# Side-chain replacements in a minibinder against ppzD

The target was ppzD, a 2-oxoglutarate-Fe(II) type oxidoreductase from Metarhizium majus. Its site combined helices and loops, with lysines and arginines scattered among nonpolar and aromatic side chains.

Target sequence: MRSVSPQSTMARIPERRVRTLDFAQFRHGEPSGSRGFCRELVDCLSSVGFVKIRNHGISGQEIENVFVMSQLFFSLPQAAKGKAAHPPEANPHRGYSYVGQEKLSRVKDYEKGKREITDVYDIKHYPIDRDARQESYDQGAAVDNLYPNRWPDEQDIPGFRVLMETFYERCHEVHQDILRAIAIGFDLSPSFLTDLCCQNTSELRLNHYPSVHPSSLRKGAKRISEHTDFGTVTLLFQDSVGGLEIEDQNTPGTYFPVLSERKSDIIVNIGDCIQRWTNDKIHSTSHRVVLPEDTDALTKDRYSVAYFGKPSRSQLVGSLREFVKEGEKPKYNDISAWQYNQEKLVLTY

Starting binder sequence: MSEEDEELFEGIGKLIEALDKLGRYGYGNEEALEEFRRELRKLRERFPEFNEEFERMEEVIDRVERRGDREDFEELIDLIEEFMEYLDRHL

Co-folded model of the target and the binder:
Amino acid sequence: MRSVSPQSTMARIPERRVRTLDFAQFRHGEPSGSRGFCRELVDCLSSVGFVKIRNHGISGQEIENVFVMSQLFFSLPQAAKGKAAHPPEANPHRGYSYVGQEKLSRVKDYEKGKREITDVYDIKHYPIDRDARQESYDQGAAVDNLYPNRWPDEQDIPGFRVLMETFYERCHEVHQDILRAIAIGFDLSPSFLTDLCCQNTSELRLNHYPSVHPSSLRKGAKRISEHTDFGTVTLLFQDSVGGLEIEDQNTPGTYFPVLSERKSDIIVNIGDCIQRWTNDKIHSTSHRVVLPEDTDALTKDRYSVAYFGKPSRSQLVGSLREFVKEGEKPKYNDISAWQYNQEKLVLTY
Amino acid sequence: MSEEDEELFEGIGKLIEALDKLGRYGYGNEEALEEFRRELRKLRERFPEFNEEFERMEEVIDRVERRGDREDFEELIDLIEEFMEYLDRHL
């Protein structure tokens, strides 16, 4: 009467390690015949909320070209980047956001909060976060006429628009494939999740974290504070500088690094919409970007590219009945994806 | 909140608006630089008790115009943040 150990003589992969899966097993197999891959994908996402994928259909050269173009864009003079500036009050973001824009916006909102007489004494500990030392460029779908893209002048950076539009569509294809694989991994129709995303509202962000002198930073400063993502899944492309950490779901409040094996691997994580739809069967994992621990010298520039998969704006993001057991109450009430995201933005204060 | 406190925060808000224009349109934007300097002069005249803080801001905006460096621009944002934190503790 012995329990069966999966691998009594070999170490298991630690739960604090983000696994790498070969997406060719989904892309090159018959759709129904790739169920084993899809179940393993759901298992990884359910346990950690993060996975790395390779052979996803975006070449290493395509990824390198985006990083080169991103570095060129952020190297432009401020006035040239400003031709693509994100408007002051726009939401969602489209175009360029300068270094310090988020911090300055938070300072402005704090000042406005002090003018509300009833809340003056309740604002005493409003934090102003210095880890807003980043600049970004935000892009939506070319067909999104409600929130059109803002492009730099072609003469300032030739070919930027065409390259970024092409790359956006490549990310869209990978996002659709991941949603199909997740649905199949739950024994659902391949279109089950993609049908919730019919209106393409996904957003691509180029990030640049400038080098900073450690003496100009507060203790405990981060490049990005702890958060979860709003949408469906996020595709992260990052350089070798490091600093990405994710929360250990088994030890809340503790974080561990995500190690990159290849530049062409995509880091994939779950957003709030998937967690809500699945009634917590998959959790949106908190994550952050920290500075290198043991340098007193000028930090290195860091670049990343993130594709934020999103549902249709009017899509309800409450618990789906396919994920609610008999006799169990759904954990999440219906709210449109748009309204949920607006409420999430408010709660970050 | 006193009328003086509201006046002070209103002036700081105008400094922030001018900085936002510099960040969006370039550090050499003449309209934004003049707007920042005009509002800073008003604040220095009205609130001489904070002259040291405002003098630091003026020195940094002059460097921002002269050098066009992102680091100087970020320093100016930090100075405003620090001033707001000070006011929060003391007002």

The 91-residue binder met this surface mainly through helices 1 and 4. Each round modified the baseline, meaning the best design up to that point. All structures and binding outcomes were computed, and none was measured.

## Round 1: Gly23Trp

Once Gly23Trp was introduced, the design became a much weaker binder in the prediction and was discarded. Gly23, in helix 1, had hydrogen-bonded through its backbone to target Gln78. The variant could not be placed reliably, perhaps because this close approach left no room for an indole ring.

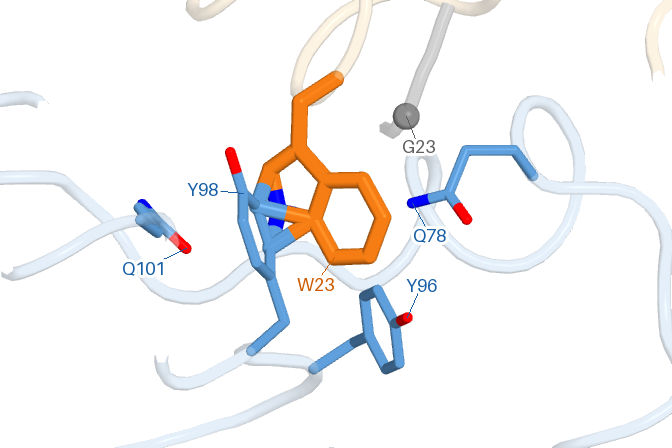
Gly23Trp near target Gln78 and Tyr98, with the old residue gray, the new one orange and target residues blue. Here and below, any dashes link polar atoms that lie close in one sampled model; the text counts only contacts that most of the models share.

## Round 2: Arg24Phe

The Arg24Phe variant's predicted engagement with the target faded sharply, so the baseline stood. Arg24, in helix 1, had hydrogen-bonded to the backbone of target His86 and rested against target Pro88 and Tyr98. Phenylalanine's ring cannot donate that bond, which may explain why no dependable binding arrangement emerged.

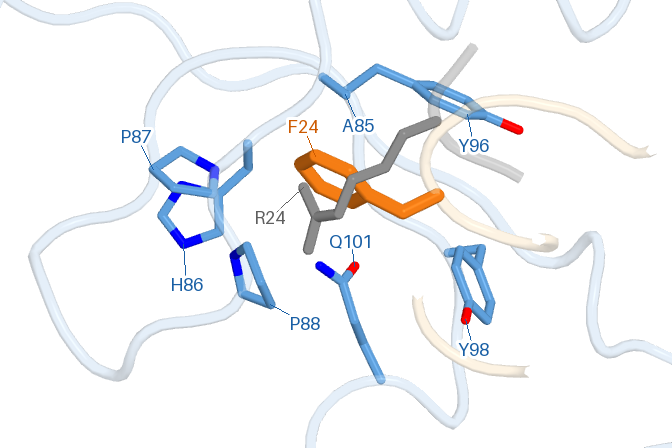
Arg24Phe beside target His86, Pro88 and Tyr98.

## Round 3: Phe9Asn and Asp78Phe

On this prediction, Phe9Asn with Asp78Phe made binding weaker, and neither was kept. In helix 1, Phe9 had leaned on target Lys114, whereas Asn9 only grazed target Glu111. In helix 4, Asp78's salt bridges to target Lys103 and Arg133 gave way to a faint contact with that arginine. Binder Leu19 and Ile77 also lost packing. Either replacement could have been responsible.

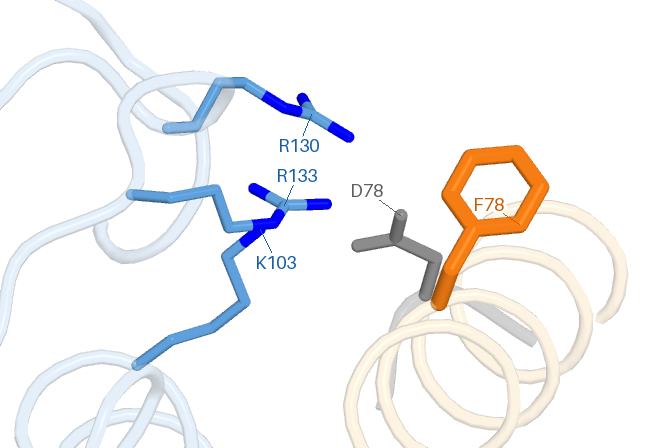
Asp78Phe with target Lys103, Arg130 and Arg133.

## Round 4: Gly23Tyr and Phe73Leu

With Gly23Tyr and Phe73Leu in place, the modelled binder became far weaker and was set aside. Gly23 had bonded to target Gln78, and Phe73, in helix 4, had lain against target Tyr98. The variant had no trustworthy placement. Crowding at position 23 would fit round 1, although the leucine might also have contributed.

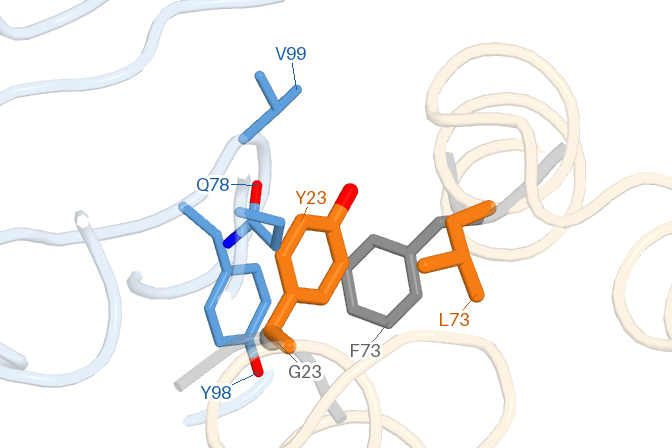
Gly23Tyr and Phe73Leu near target Gln78, Tyr98 and Val99.

## Round 5: Tyr27Pro and Glu81Trp

The Tyr27Pro and Glu81Trp variant's computed engagement faded, leaving the baseline unchanged. Loop residue Tyr27 had touched target Gln78, and proline touched both that residue and target Tyr98. In helix 4, Glu81 had formed a salt bridge with target Lys103, while tryptophan lay against target Arg115, Glu116 and Ile117. The whole binder sat differently, so these were more than local adjustments.

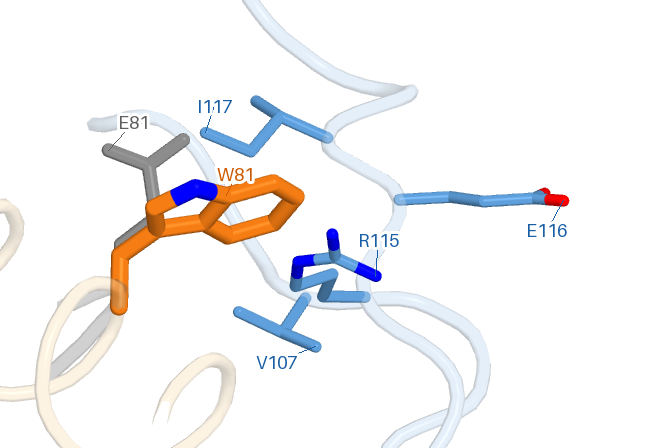
Glu81Trp near target Arg115, Glu116 and Ile117, with the old binder overlaid on the new pose.

## Round 6: Arg70Trp

Arg70Trp was predicted to make binding stronger, and it entered the baseline. Arg70, in helix 4, had contacted target Val99 and Pro210. Tryptophan kept both and added target Arg133 and Val212. Its broad ring probably covered this largely nonpolar patch better, while removing a positive charge near the target arginine. The gain came despite losses elsewhere, including binder Asp78's salt bridge to target Arg133.

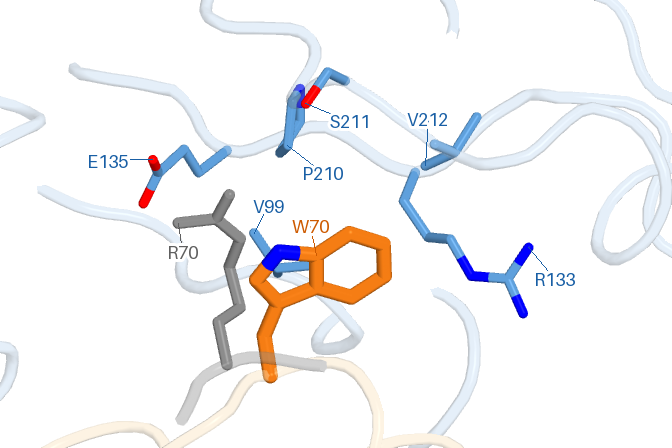
Arg70Trp among target Val99, Arg133, Pro210 and Val212.

## Round 7: Glu17Asp and Phe73His

Once Glu17Asp and Phe73His were introduced, the binder became tighter in the model, and both were carried forward. Glu17, in helix 1, had lacked a consistent partner, but the shorter aspartate formed a salt bridge with target Lys108. His73 rested on target Tyr98 as phenylalanine had. The new bridge was a plausible cause, though neither replacement was tested alone.

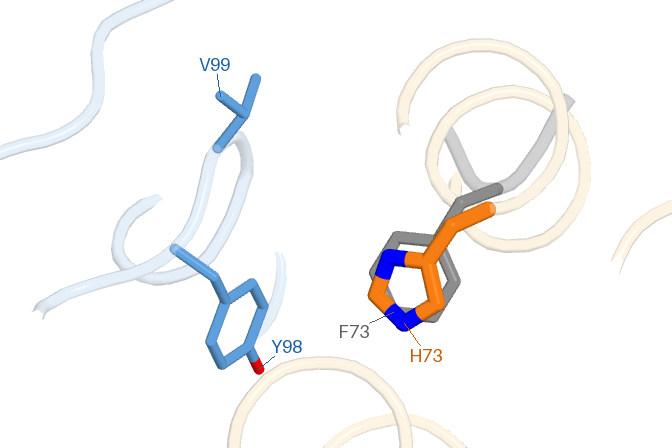
Phe73His beside target Tyr98 and Val99.

## Round 8: Ile16Val, Asp17Tyr, Ile77Arg and Glu81Asp

With Ile16Val, Asp17Tyr, Ile77Arg and Glu81Asp, predicted engagement fell steeply, and all four were dropped. Both isoleucines had packed against target Leu104, while Asp17 and Glu81 had paired with target Lys108 and Lys103, respectively. No convincing complex emerged. Lost packing, a lost salt bridge or an arginine facing target Lys103 could each have hurt.

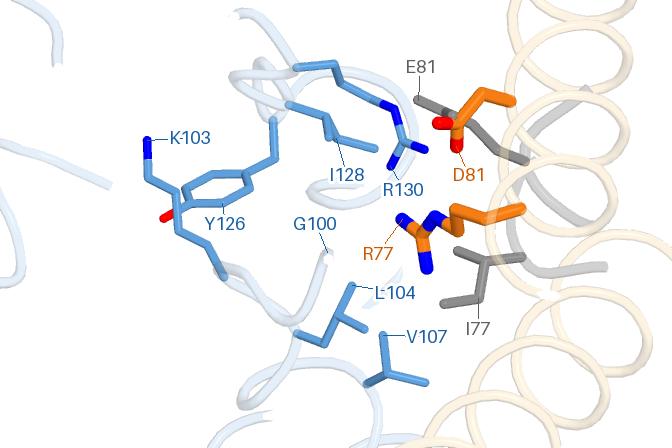
Ile77Arg and Glu81Asp near target Lys103, Leu104 and Val107.

## Round 9: Glu10Gln and Gly23Phe

By this calculation, Glu10Gln with Gly23Phe made binding much weaker, so the baseline held. Glu10, in helix 1, had only brushed target Glu111 and Arg115, whereas Gly23 had bonded to target Gln78. As with the other aromatic residues at position 23, the binder's placement became uncertain, pointing to bulk there as the likelier cause.

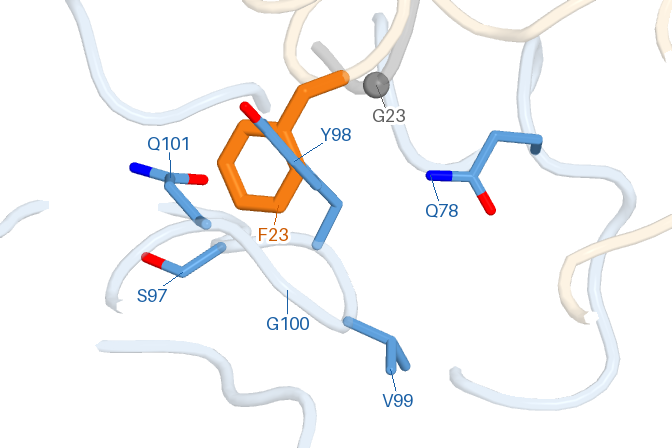
Gly23Phe near target Gln78 and Tyr98, with the variant overlaid on the earlier design's pose.

## Round 10: Glu74Val

After Glu74Val, the modelled binder was neither appreciably tighter nor weaker, and the replacement was not adopted. This helix 4 position lost its salt bridge to target Arg133 but still packed against it and gained target Val99. Nonpolar contact may have offset the lost charge pair.

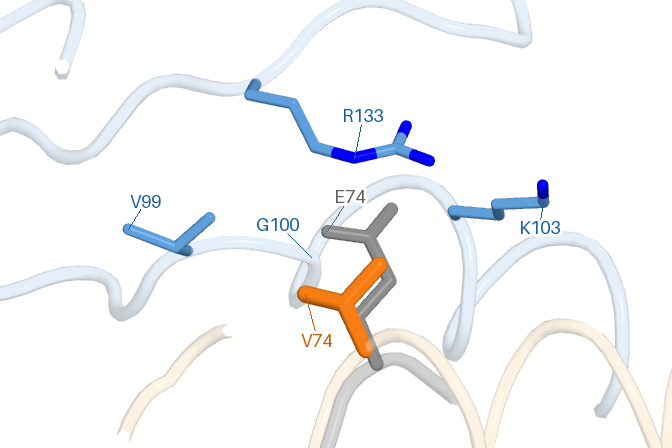
Glu74Val with target Val99 and Arg133.

## Round 11: Glu6Leu, Arg38Glu, Glu74Val and Ile80Met

With Glu6Leu, Arg38Glu, Glu74Val and Ile80Met, computed engagement intensified, and this variant became the baseline. Leu6, in helix 1, settled against target Arg115, which glutamate had only skimmed. Val74 repeated its earlier exchange of contacts. Position 38, in helix 2, still had no stable target partner, and position 80, in helix 4, still scarcely reached target Val107. Binder Asp78 regained its bridge to target Arg133. Since Glu74Val alone had been neutral, the gain probably required at least one of the other replacements.

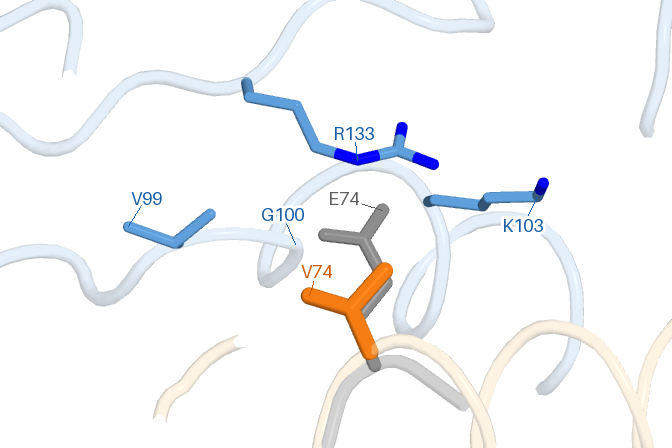
Glu74Val near target Val99, Gly100, Lys103 and Arg133.

## Round 12: Leu19Ile, Phe50Tyr, Asp62Asn and His90Asn

On this prediction, Leu19Ile, Phe50Tyr, Asp62Asn and His90Asn left binding about the same, and none was retained. Ile19, in helix 1, met target Leu104 as leucine had, and the other three positions had no lasting target contact before or after. Similar interface chemistry probably explained the result.

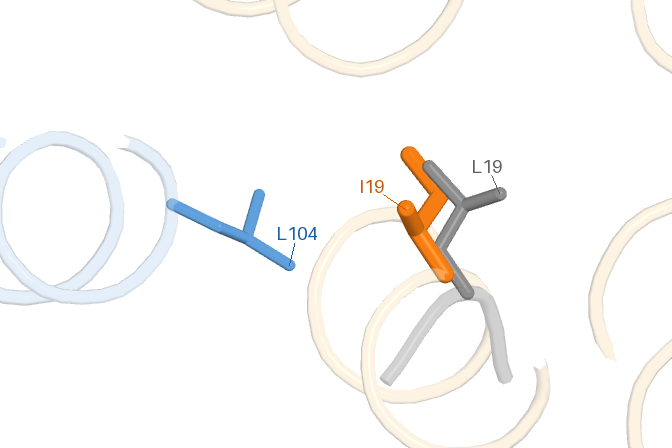
Leu19Ile beside target Leu104.

## Round 13: His73Tyr

Once His73Tyr was introduced, the binder was predicted to be weaker, so histidine stayed. Both rings contacted target Tyr98, but binder Tyr27, Val74 and Glu81 lost their respective contacts with target Gln78, Val99 and Val107. The larger side chain may have disturbed the wider fit.

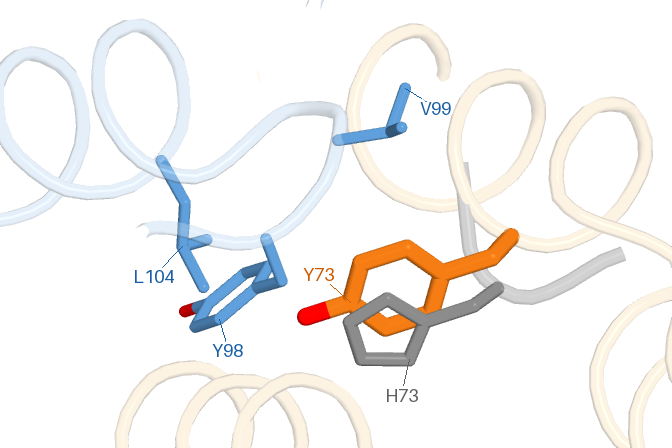
His73Tyr with target Tyr98, Val99 and Leu104.

## Round 14: Leu22His

The Leu22His variant's modelled engagement faded, and leucine was kept. Leu22, in helix 1, had made only glancing contact with target Gln78, and histidine found no regular partner. The contacts did not explain the decline.

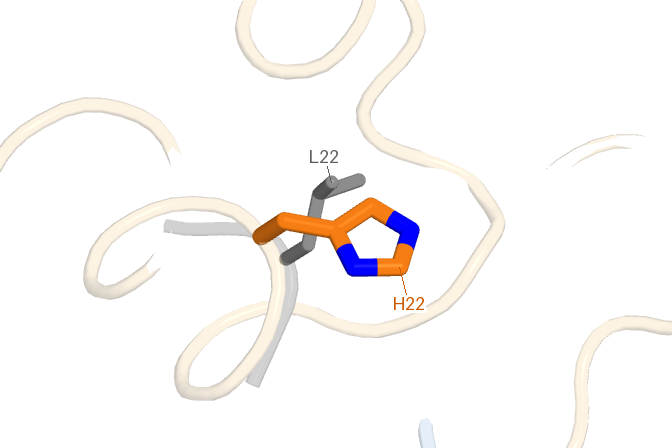
Leu22His, with no target residue close enough to draw.

## Round 15: Glu81Phe

Glu81Phe was computed to make little difference to binding, so glutamate remained. Phenylalanine gave up salt bridges to target Lys103 and Arg218, preserved packing against target Lys103 and Val107, and added target Ile123 and Tyr126. The extra packing apparently compensated for the missing charge.

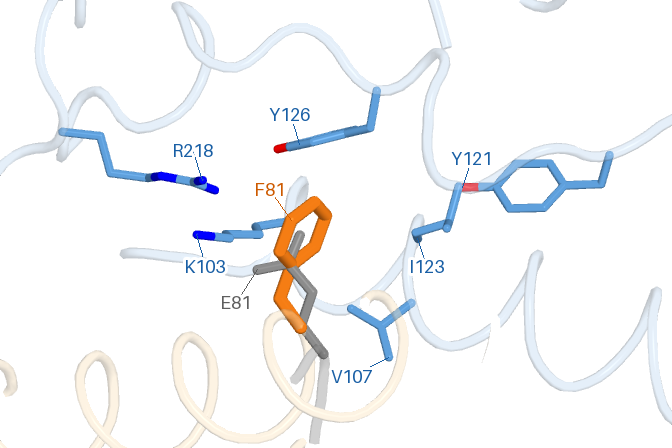
Glu81Phe among target Lys103, Val107, Ile123, Tyr126 and Arg218.

## Round 16: Val74Ala

With Val74Ala, the predicted binder became neither noticeably tighter nor weaker, and the baseline kept valine. Alanine lost contact with target Val99 and hardly reached target Arg133. Together with round 10, this suggested that position 74 tolerated quite different side chains.

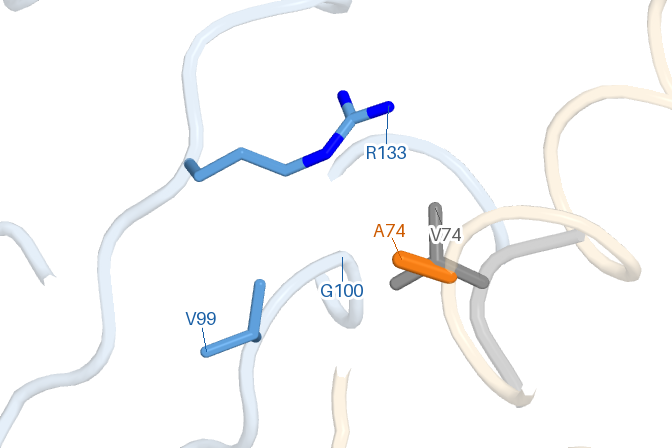
Val74Ala near target Val99, Gly100 and Arg133.

## The resulting design

The best design came from round 11 and was predicted to bind far better than the start. It carried Glu6Leu, Glu17Asp, Arg38Glu, Arg70Trp, Phe73His, Glu74Val and Ile80Met, and its interface was modelled with confidence.

Final binder sequence: MSEEDLELFEGIGKLIDALDKLGRYGYGNEEALEEFREELRKLRERFPEFNEEFERMEEVIDRVERRGDWEDHVELIDLMEEFMEYLDRHL

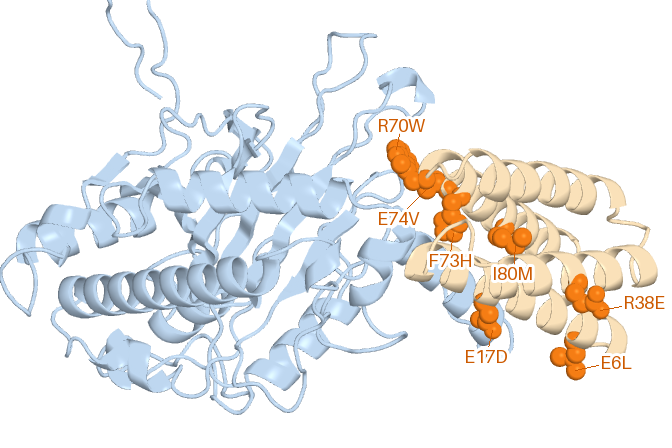
The whole final complex, with the target pale blue, the binder pale orange and side chains that differ from the start as orange spheres.

## What the predictions favored

The predictions favored nonpolar packing bordered by acidic side chains. Binder Ile16, Leu19 and Ile77 gathered around target Leu104, while binder Asp17, Asp78, Glu81 and Asp88 paired with target lysines and arginines. Binder Asp20 hydrogen-bonded to target Tyr98. Tryptophan at binder position 70, covering target Val99, Pro210 and Val212, gave the only gain traced to a single replacement.

Elsewhere on the binder, the models preferred glycine at 23, arginine over phenylalanine at 24, leucine over histidine at 22, and histidine over tyrosine at 73. Position 74 accepted glutamate, valine or alanine, and position 81 could trade salt bridges for phenylalanine packing. The predictions argued most clearly against aromatic replacements at 23 and 24, where the binder hydrogen-bonded to target Gln78 and His86.